# Sequence changes in a minibinder against a CHY-type domain-containing protein

The target was a CHY-type domain-containing protein from Actinomycetes.

Target sequence: MNDKQGATAAESVGSTVDVIVGAIDGEGRCAHWHAAVDVVANRCATCNKWFACSLCHAEIADHPFGPMPLDVPAAMCGACGHTMNYHEYSAATSRLARPACPACGHGFNPGCGLHAGIYFEL

Starting binder sequence: SNEILRILKKMRKVAGEELFRRLMKEFDKYMRKRRSPSYNYYHDAGKFAANLVEIAEKMAKSEEELERLYDYLDEIILVLMRENQ

Structure prediction before any mutation:
Amino acid sequence: MNDKQGATAAESVGSTVDVIVGAIDGEGRCAHWHAAVDVVANRCATCNKWFACSLCHAEIADHPFGPMPLDVPAAMCGACGHTMNYHEYSAATSRLARPACPACGHGFNPGCGLHAGIYFEL
Amino acid sequence: SNEILRILKKMRKVAGEELFRRLMKEFDKYMRKRRSPSYNYYHDAGKFAANLVEIAEKMAKSEEELERLYDYLDEIILVLMRENQ
Repeated sequence: MNDKQGATAAESVGSTVDVIVGAIDGEGRCAHWHAAVDVVANRCATCNKWFACSLCHAEIADHPFGPMPLDVPAAMCGACGHTMNYHEYSAATSRLARPACPACGHGFNPGCGLHAGIYFEL
Repeated sequence: SNEILRILKKMRKVAGEELFRRLMKEFDKYMRKRRSPSYNYYHDAGKFAANLVEIAEKMAKSEEELERLYDYLDEIILVLMRENQ
């Protein structure tokens, strides 16, 4: 993420990780959520793209966010690129006040559980 | 909500008046936003939760105290989730 002139979609320079649409840095923070812990991206079931948040999706896409089946990897830690299905994500966020990536330990936003109904077929 | 305020008062007993003052500032801000036309529950409740956790992490005097604060913060987040119902 080094292209400061074209900020509508951020891409990791020299990385094999998926592009996170709406991101303003290499870890998936966006204009709406850019604290240190705002690194969780979600994949829309309708367009199959990764988005930094549901507001990024609403601003860019022509369709509602498509929630993913629970066994499909659809949450990503932007700090390390680790992807998770709902069950792995839910286990990683079982301590609601201090969720973290199970692979790299990077903290996630404690509000992540509030958003699960947007992103997963619950 | 009265339930969140009740939990914040329990956190005052754990960690003292200065922590409580900071948590109440965030709670008052959240409650004002909740009444505004621009309120977005998913994003505004999420930011409120994140801000409370950050305050507790910065001000807790020990790991034991922080763990007790986390238990109350988990309760607050559950209340926020139920209010989305």

All complex structures and effects on binding were computed rather than measured.

## V53E+E57I

In helix 3 of the starting template, Val53 rested on target Ala97 and Pro110, and Glu57 grazed target Arg98. Predicted binding after V53E+E57I was greatly reduced. No reliable complex emerged, possibly because a charge was poorly tolerated in the nonpolar site of Val53.

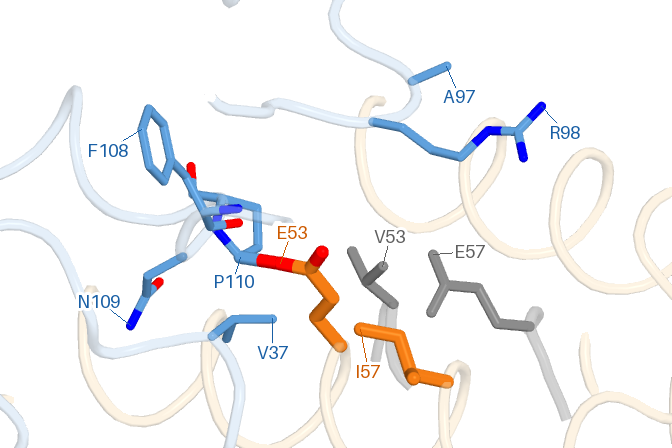
V53E+E57I near target Ala97, Arg98 and Pro110, with old side chains gray, new ones orange and target residues blue. Only one of the repeated predictions is pictured each time, with dashes for its possible hydrogen bonds; the description keeps to bonds found in a majority of the models.

## H43T+A50T+E57W+L80Y

Binder His43 contacted target Trp33 and Leu55, and Ala50 met target Pro110; Glu57 and Leu80 grazed target Arg98 and Leu114, respectively. Introducing these changes sharply lowered predicted affinity. The mutant could not be placed reliably, leaving the responsible change unknown.

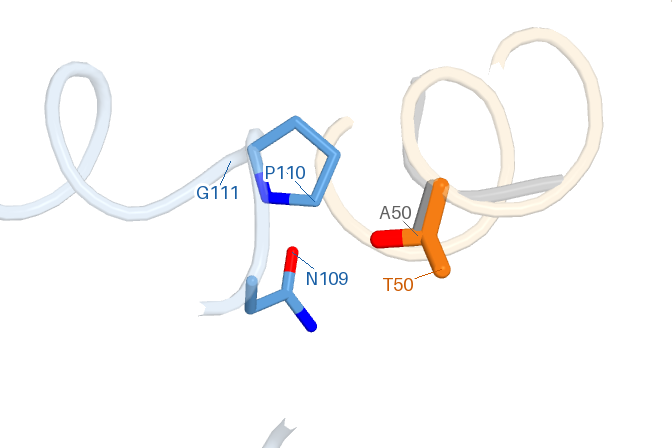
A50T overlaid on the template's pose, beside target Asn109, Pro110 and Gly111.

## G46V+A49M+Y70F+D71G

Binder Gly46 and Ala49 lightly touched the target around Trp33 and Pro110. In helix 4, Tyr70 lay against target Arg95, Ala97 and Arg98, and Asp71 formed a salt bridge with Arg95. The combination severely impaired modelled binding. Crowding at position 46 or the missing acid could explain why no dependable complex emerged.

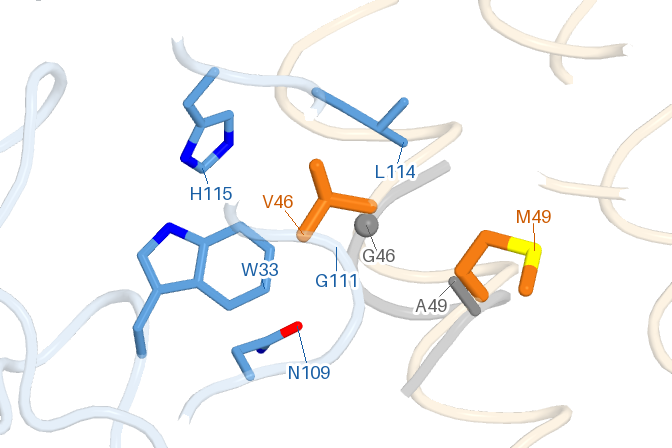
G46V+A49M near target Trp33, Asn109 and Leu114.

## A50G+E67L

Binder Ala50 touched target Pro110, and Glu67 paired with target Arg95. Predicted binding after A50G+E67L was about the same, and the template was retained. Gly50 only brushed target Asn109 and Pro110, and Leu67 grazed target Arg98. The Glu67 salt bridge appeared dispensable here, perhaps because binder Asp71 and Asp74 also engaged that arginine.

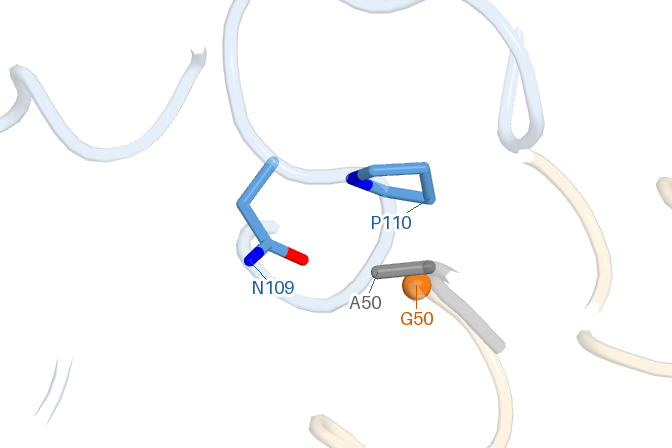
A50G beside target Asn109 and Pro110.

## L19F+A50L

Leu19, in binder helix 2, had no steady target contact, whereas Ala50 met target Pro110. Introducing L19F+A50L raised predicted affinity, and this mutant became the template. Leu50 kept the proline contact, and binder Glu57 gained a salt bridge to target Arg98. Leucine may have covered the proline ring better, although Phe19, still outside the interface, could have contributed indirectly.

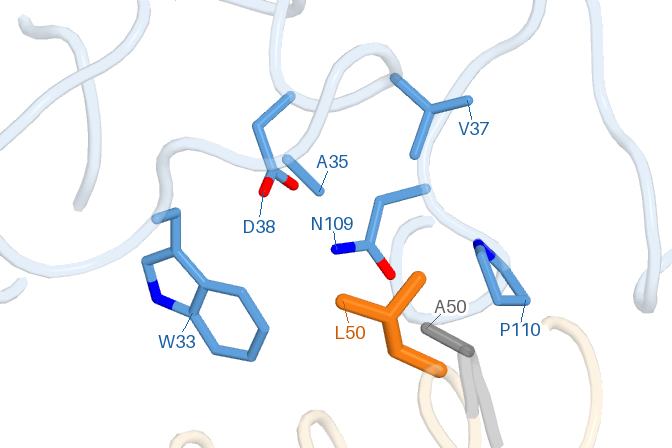
A50L among target Trp33, Val37, Asn109 and Pro110.

## G46L+I77W

Binder Gly46 skimmed target Trp33, Asn109 and Leu114, while Ile77 sat against target Leu96, Ala97 and Leu114. The pair greatly weakened computed binding. No reliable arrangement was found, suggesting that one or both larger side chains did not fit.

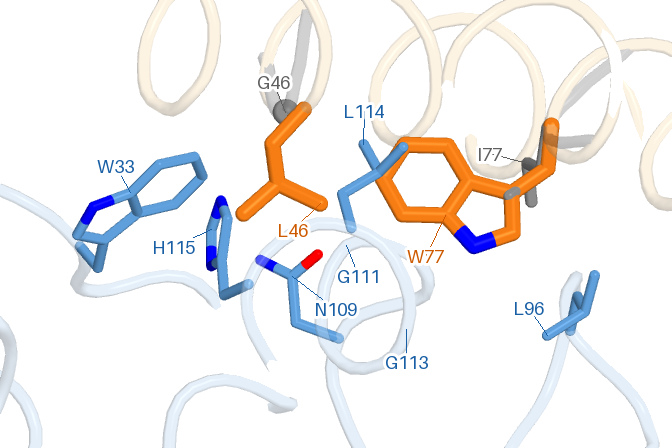
G46L+I77W overlaid on the template's pose, near target Trp33, Leu96 and Leu114.

## E57L+D74E

Binder Glu57 paired with target Arg98. Asp74 paired with target Arg95 and hydrogen-bonded to the backbone of target Leu96 and Ala97. Predicted binding after E57L+D74E was far weaker, with no dependable complex. Leucine removed a charge, and glutamate may have been too long to preserve the backbone bonds.

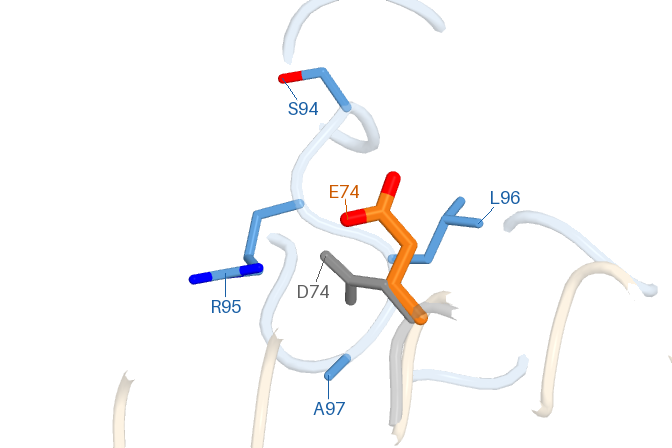
D74E overlaid on the template's pose, beside target Arg95, Leu96 and Ala97.

## P37G+I77F

Pro37 lay in a binder loop without steady target contact, and Ile77 touched target Leu96, Ala97 and Leu114. Introducing P37G+I77F raised predicted affinity, and both changes entered the template.

Phe77 reached target Pro110 instead of Leu114, as binder Ala49 also settled against the proline. Binder Glu67 replaced Glu57 as the partner of target Arg98, while Tyr42 and Tyr70 lost packing against target Leu114 and Arg95, respectively. Better proline coverage may have helped, but an indirect effect of Gly37 was not excluded.

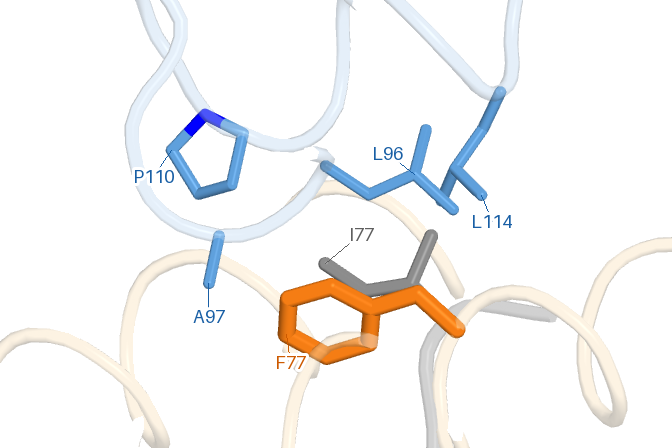
I77F among target Leu96, Ala97, Pro110 and Leu114.

## A45H+G46A+K47M+E67K

Binder Ala45 and Gly46 grazed the target around Leu114. Lys47 lay on target Trp33 and hydrogen-bonded to the neighboring His32 backbone, and Glu67 paired with target Arg98. These changes severely impaired predicted binding.

His45 packed against target Leu114, and Ala46 and Met47 against target Trp33, but the backbone bond vanished and Lys67 disengaged. The added packing apparently could not replace those polar contacts.

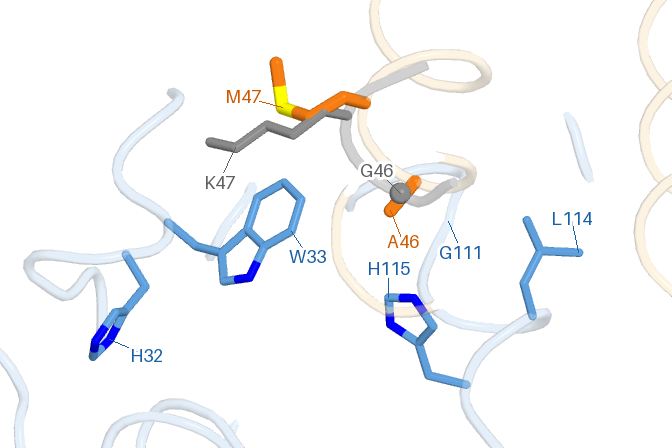
G46A+K47M near target His32, Trp33 and Leu114.

## G46P+L50Q

Binder Gly46 lightly touched the target around Trp33, and Leu50 covered target Asn109 and Pro110. Modelled binding after G46P+L50Q was greatly reduced. Pro46 contacted target Trp33, Gly111, Leu114 and His115, and Gln50 hydrogen-bonded to target Asn109. However, binder positions 49 and 50 lost their Pro110 packing, and Tyr41 lost its bond to the target Leu114 backbone. The new proline may have distorted helix 3.

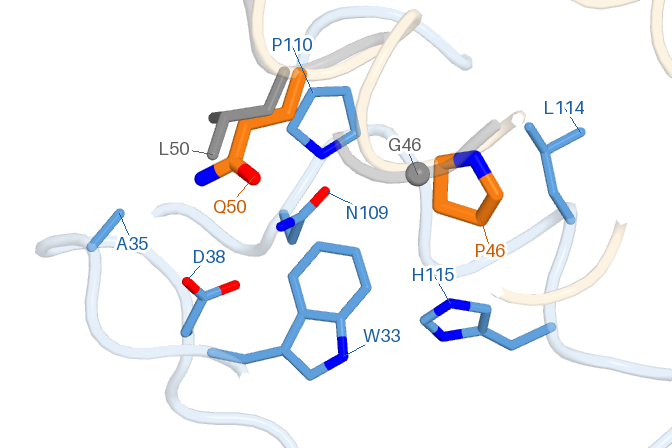
G46P+L50Q near target Trp33, Asn109, Pro110 and Leu114.

## A45M+F77M

Binder Ala45 brushed target Leu114, and Phe77 contacted target Leu96, Ala97 and Pro110. Introducing A45M+F77M lowered predicted affinity. Both methionines packed against Leu114, but Met77 gave up Ala97 and Pro110, and binder Ala49 also lost its proline contact. This exchange of nonpolar contacts was probably unfavorable.

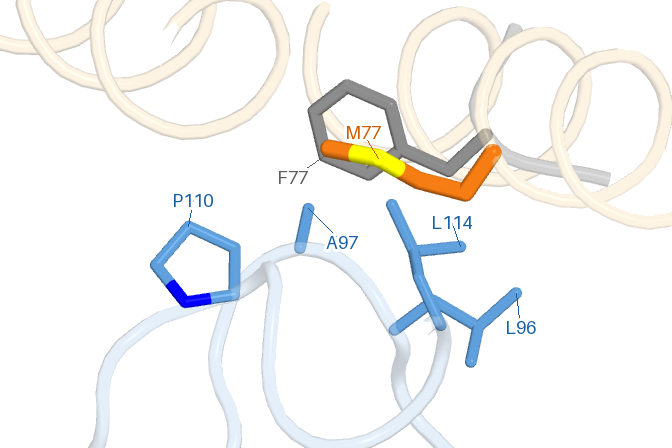
F77M among target Leu96, Ala97, Pro110 and Leu114.

## R21K+L50E+R68K+F77I

Binder Arg21 and Arg68 had no steady target contacts. Leu50 touched target Asn109 and Pro110, and Phe77 touched target Leu96, Ala97 and Pro110. The combination improved predicted binding and became the template.

Glu50 kept the proline contact and added a salt bridge to target Arg98, which also switched from binder Glu67 back to Glu57. Ile77 recovered its earlier contacts, Tyr70 engaged target Arg95, and His43 left target Leu55. Better charge pairing around Arg98 was a plausible cause, though not isolated; neither new lysine steadily touched the target.

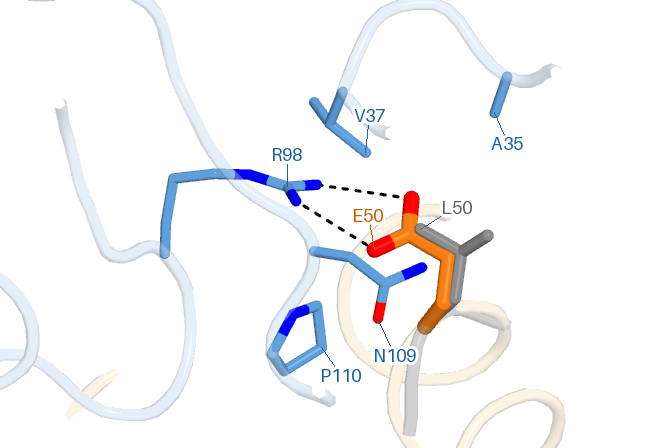
L50E near target Arg98, Asn109 and Pro110.

## E50V+E57R+L73Q+L78V

Binder Glu50 and Glu57 paired with target Arg98, Leu73 grazed target Ala97, and Leu78 rested on target Leu96. Predicted binding after these changes was far weaker, and no reliable complex formed. Removing the acids and placing a positive charge near Arg98 probably contributed.

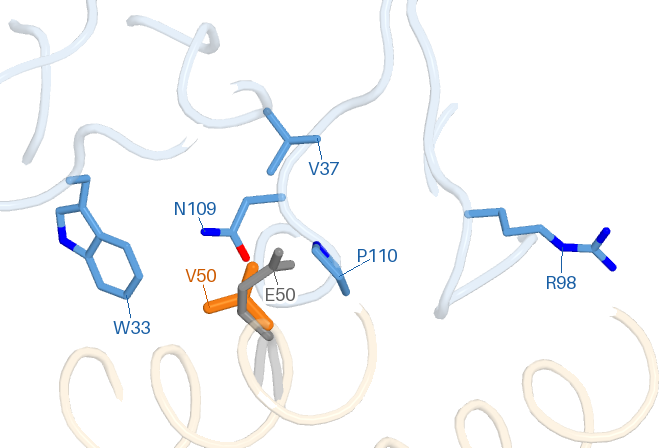
E50V near target Arg98, Asn109 and Pro110.

## E50D+D74K

Binder Glu50 spanned target Arg98 and Pro110, while Asp74 held target Arg95 and the adjacent backbone. Introducing E50D+D74K sharply lowered predicted affinity, leaving the binder's placement uncertain. Lysine probably repelled Arg95 and could not accept the backbone hydrogen bonds, and the shorter Asp50 may have fallen short of Arg98.

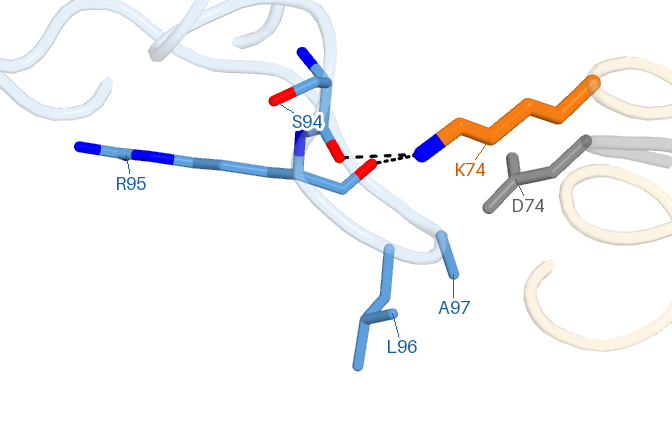
D74K beside target Arg95, Leu96 and Ala97.

## E67N+L73F

In this template, Glu67 paired with target Arg95, and Leu73 skimmed target Ala97. The pair of changes greatly impaired computed binding. Asn67 and Phe73 made only glancing contacts, Tyr41 lost its bond to target Leu114, and Ile77 left target Ala97. Because removing Glu67 had been tolerated earlier, displacement by the bulkier Phe73 was one possible explanation.

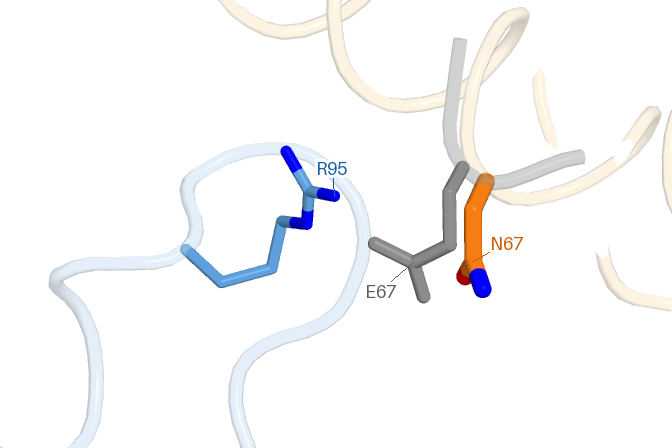
E67N beside target Arg95.

## K47L+Y70R

Binder Lys47 engaged target His32 and Trp33, and Tyr70 lay across target Arg95, Ala97 and Arg98. Predicted binding after K47L+Y70R was greatly reduced, without a dependable complex. Leucine's side chain could not bond to the His32 backbone, and the target arginines likely repelled Arg70.

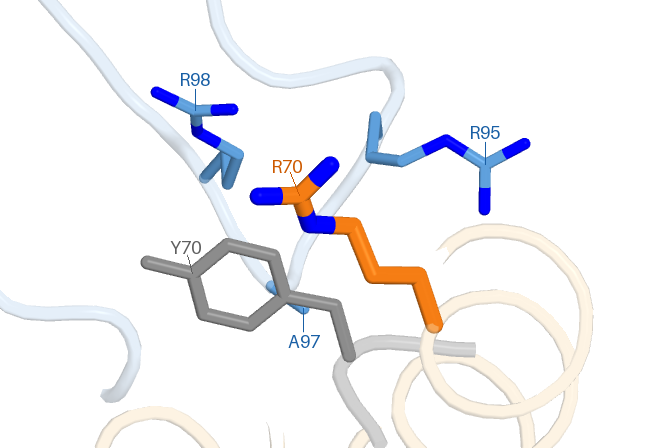
Y70R near target Arg95, Ala97 and Arg98.

## Y42G+E50L+E57K+K68E

Binder Tyr42 hydrogen-bonded to target Trp33 and Tyr119 and nestled among target Ser54, Leu55, His115 and Ile118. Glu50 and Glu57 paired with target Arg98, whereas binder Lys68 had no steady contact. Introducing these changes sharply lowered predicted affinity.

Gly42 retained only a backbone bond to target His115, Leu50 packed around target Pro110, and Lys57 disengaged. Since Leu50 had served in earlier templates, losing the tyrosine ring and reversing the charge at position 57 were likelier causes.

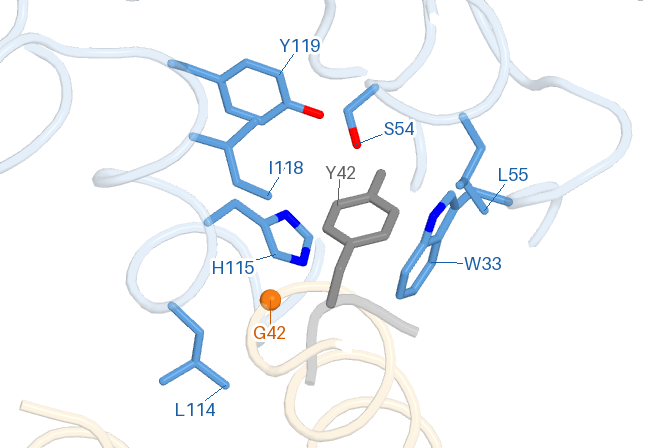
Y42G among target Trp33, Leu55, His115, Ile118 and Tyr119.

## E57A+L73Y

Binder Glu57 paired with target Arg98, and Leu73 lightly touched target Ala97. E57A+L73Y severely impaired modelled binding, and no reliable arrangement emerged. Besides the missing acid, an aromatic ring at position 73 may again have fitted poorly.

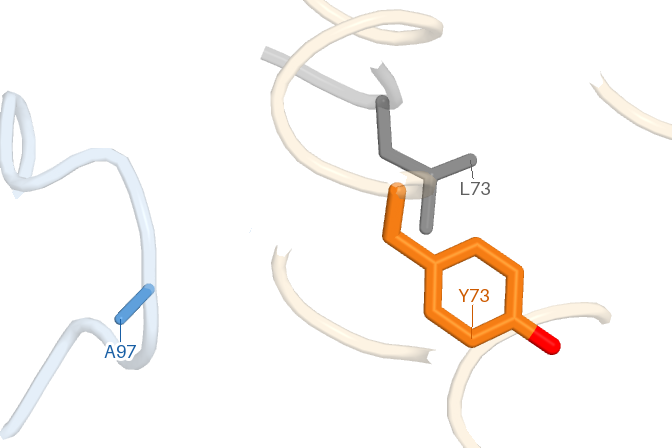
L73Y beside target Ala97.

## Y70F+M81I

Binder Tyr70 contacted target Arg95, Ala97 and Arg98, with a backbone hydrogen bond to Arg95, and Met81 touched target Leu114. Predicted binding after Y70F+M81I was far weaker. Ile81 kept its contact, but Phe70 lost Arg95, Glu57 lost its salt bridge, and binder Ala49 and Glu50 left target Pro110. The tyrosine hydroxyl may have helped position the binder, although neither change was tested alone.

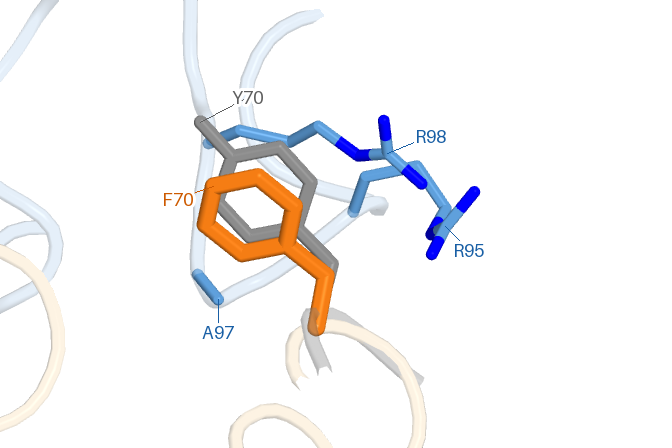
Y70F near target Arg95, Ala97 and Arg98.

## L19F+R21K+P37G+A50E+R68K

The best design was the template produced by R21K+L50E+R68K+F77I. It differed from the start by L19F+R21K+P37G+A50E+R68K and was predicted to bind far better, with a confidently modelled interface.

Final sequence: SNEILRILKKMRKVAGEEFFKRLMKEFDKYMRKRRSGSYNYYHDAGKFAENLVEIAEKMAKSEEELEKLYDYLDEIILVLMRENQ

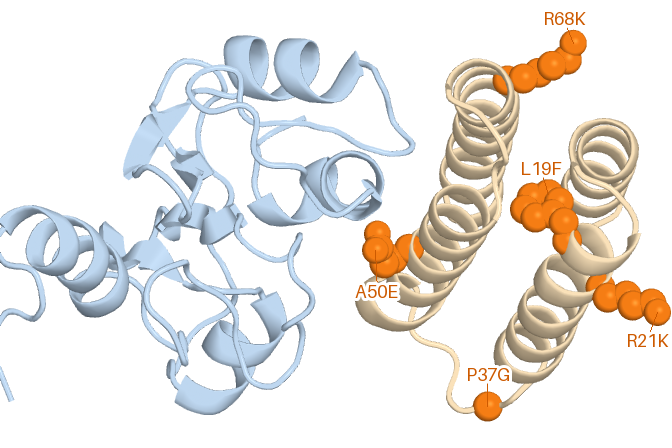
The final complex, with the target pale blue, the binder pale orange and side chains differing from the start as orange spheres.

The predictions favored acidic binder residues facing the target's loop arginines: Glu50 and Glu57 for Arg98, and Glu67, Asp71 and Asp74 for Arg95. Binder Tyr41, Lys47 and Asp74 added hydrogen bonds to the target backbone, while tyrosines at 42 and 70 combined broad packing with polar contacts. Nonpolar binder residues at 49, 53, 77, 78, 80 and 81 covered target Leu96, Ala97, Pro110 and Leu114, with isoleucine or phenylalanine suiting position 77.

The predictions disfavored positive charges facing the arginines, anything larger than glycine at binder position 46, aromatic rings at 73, and replacement of Tyr42, Lys47, Tyr70 or Asp74. Every mutant combined several changes, so these preferences for individual positions remained inferences.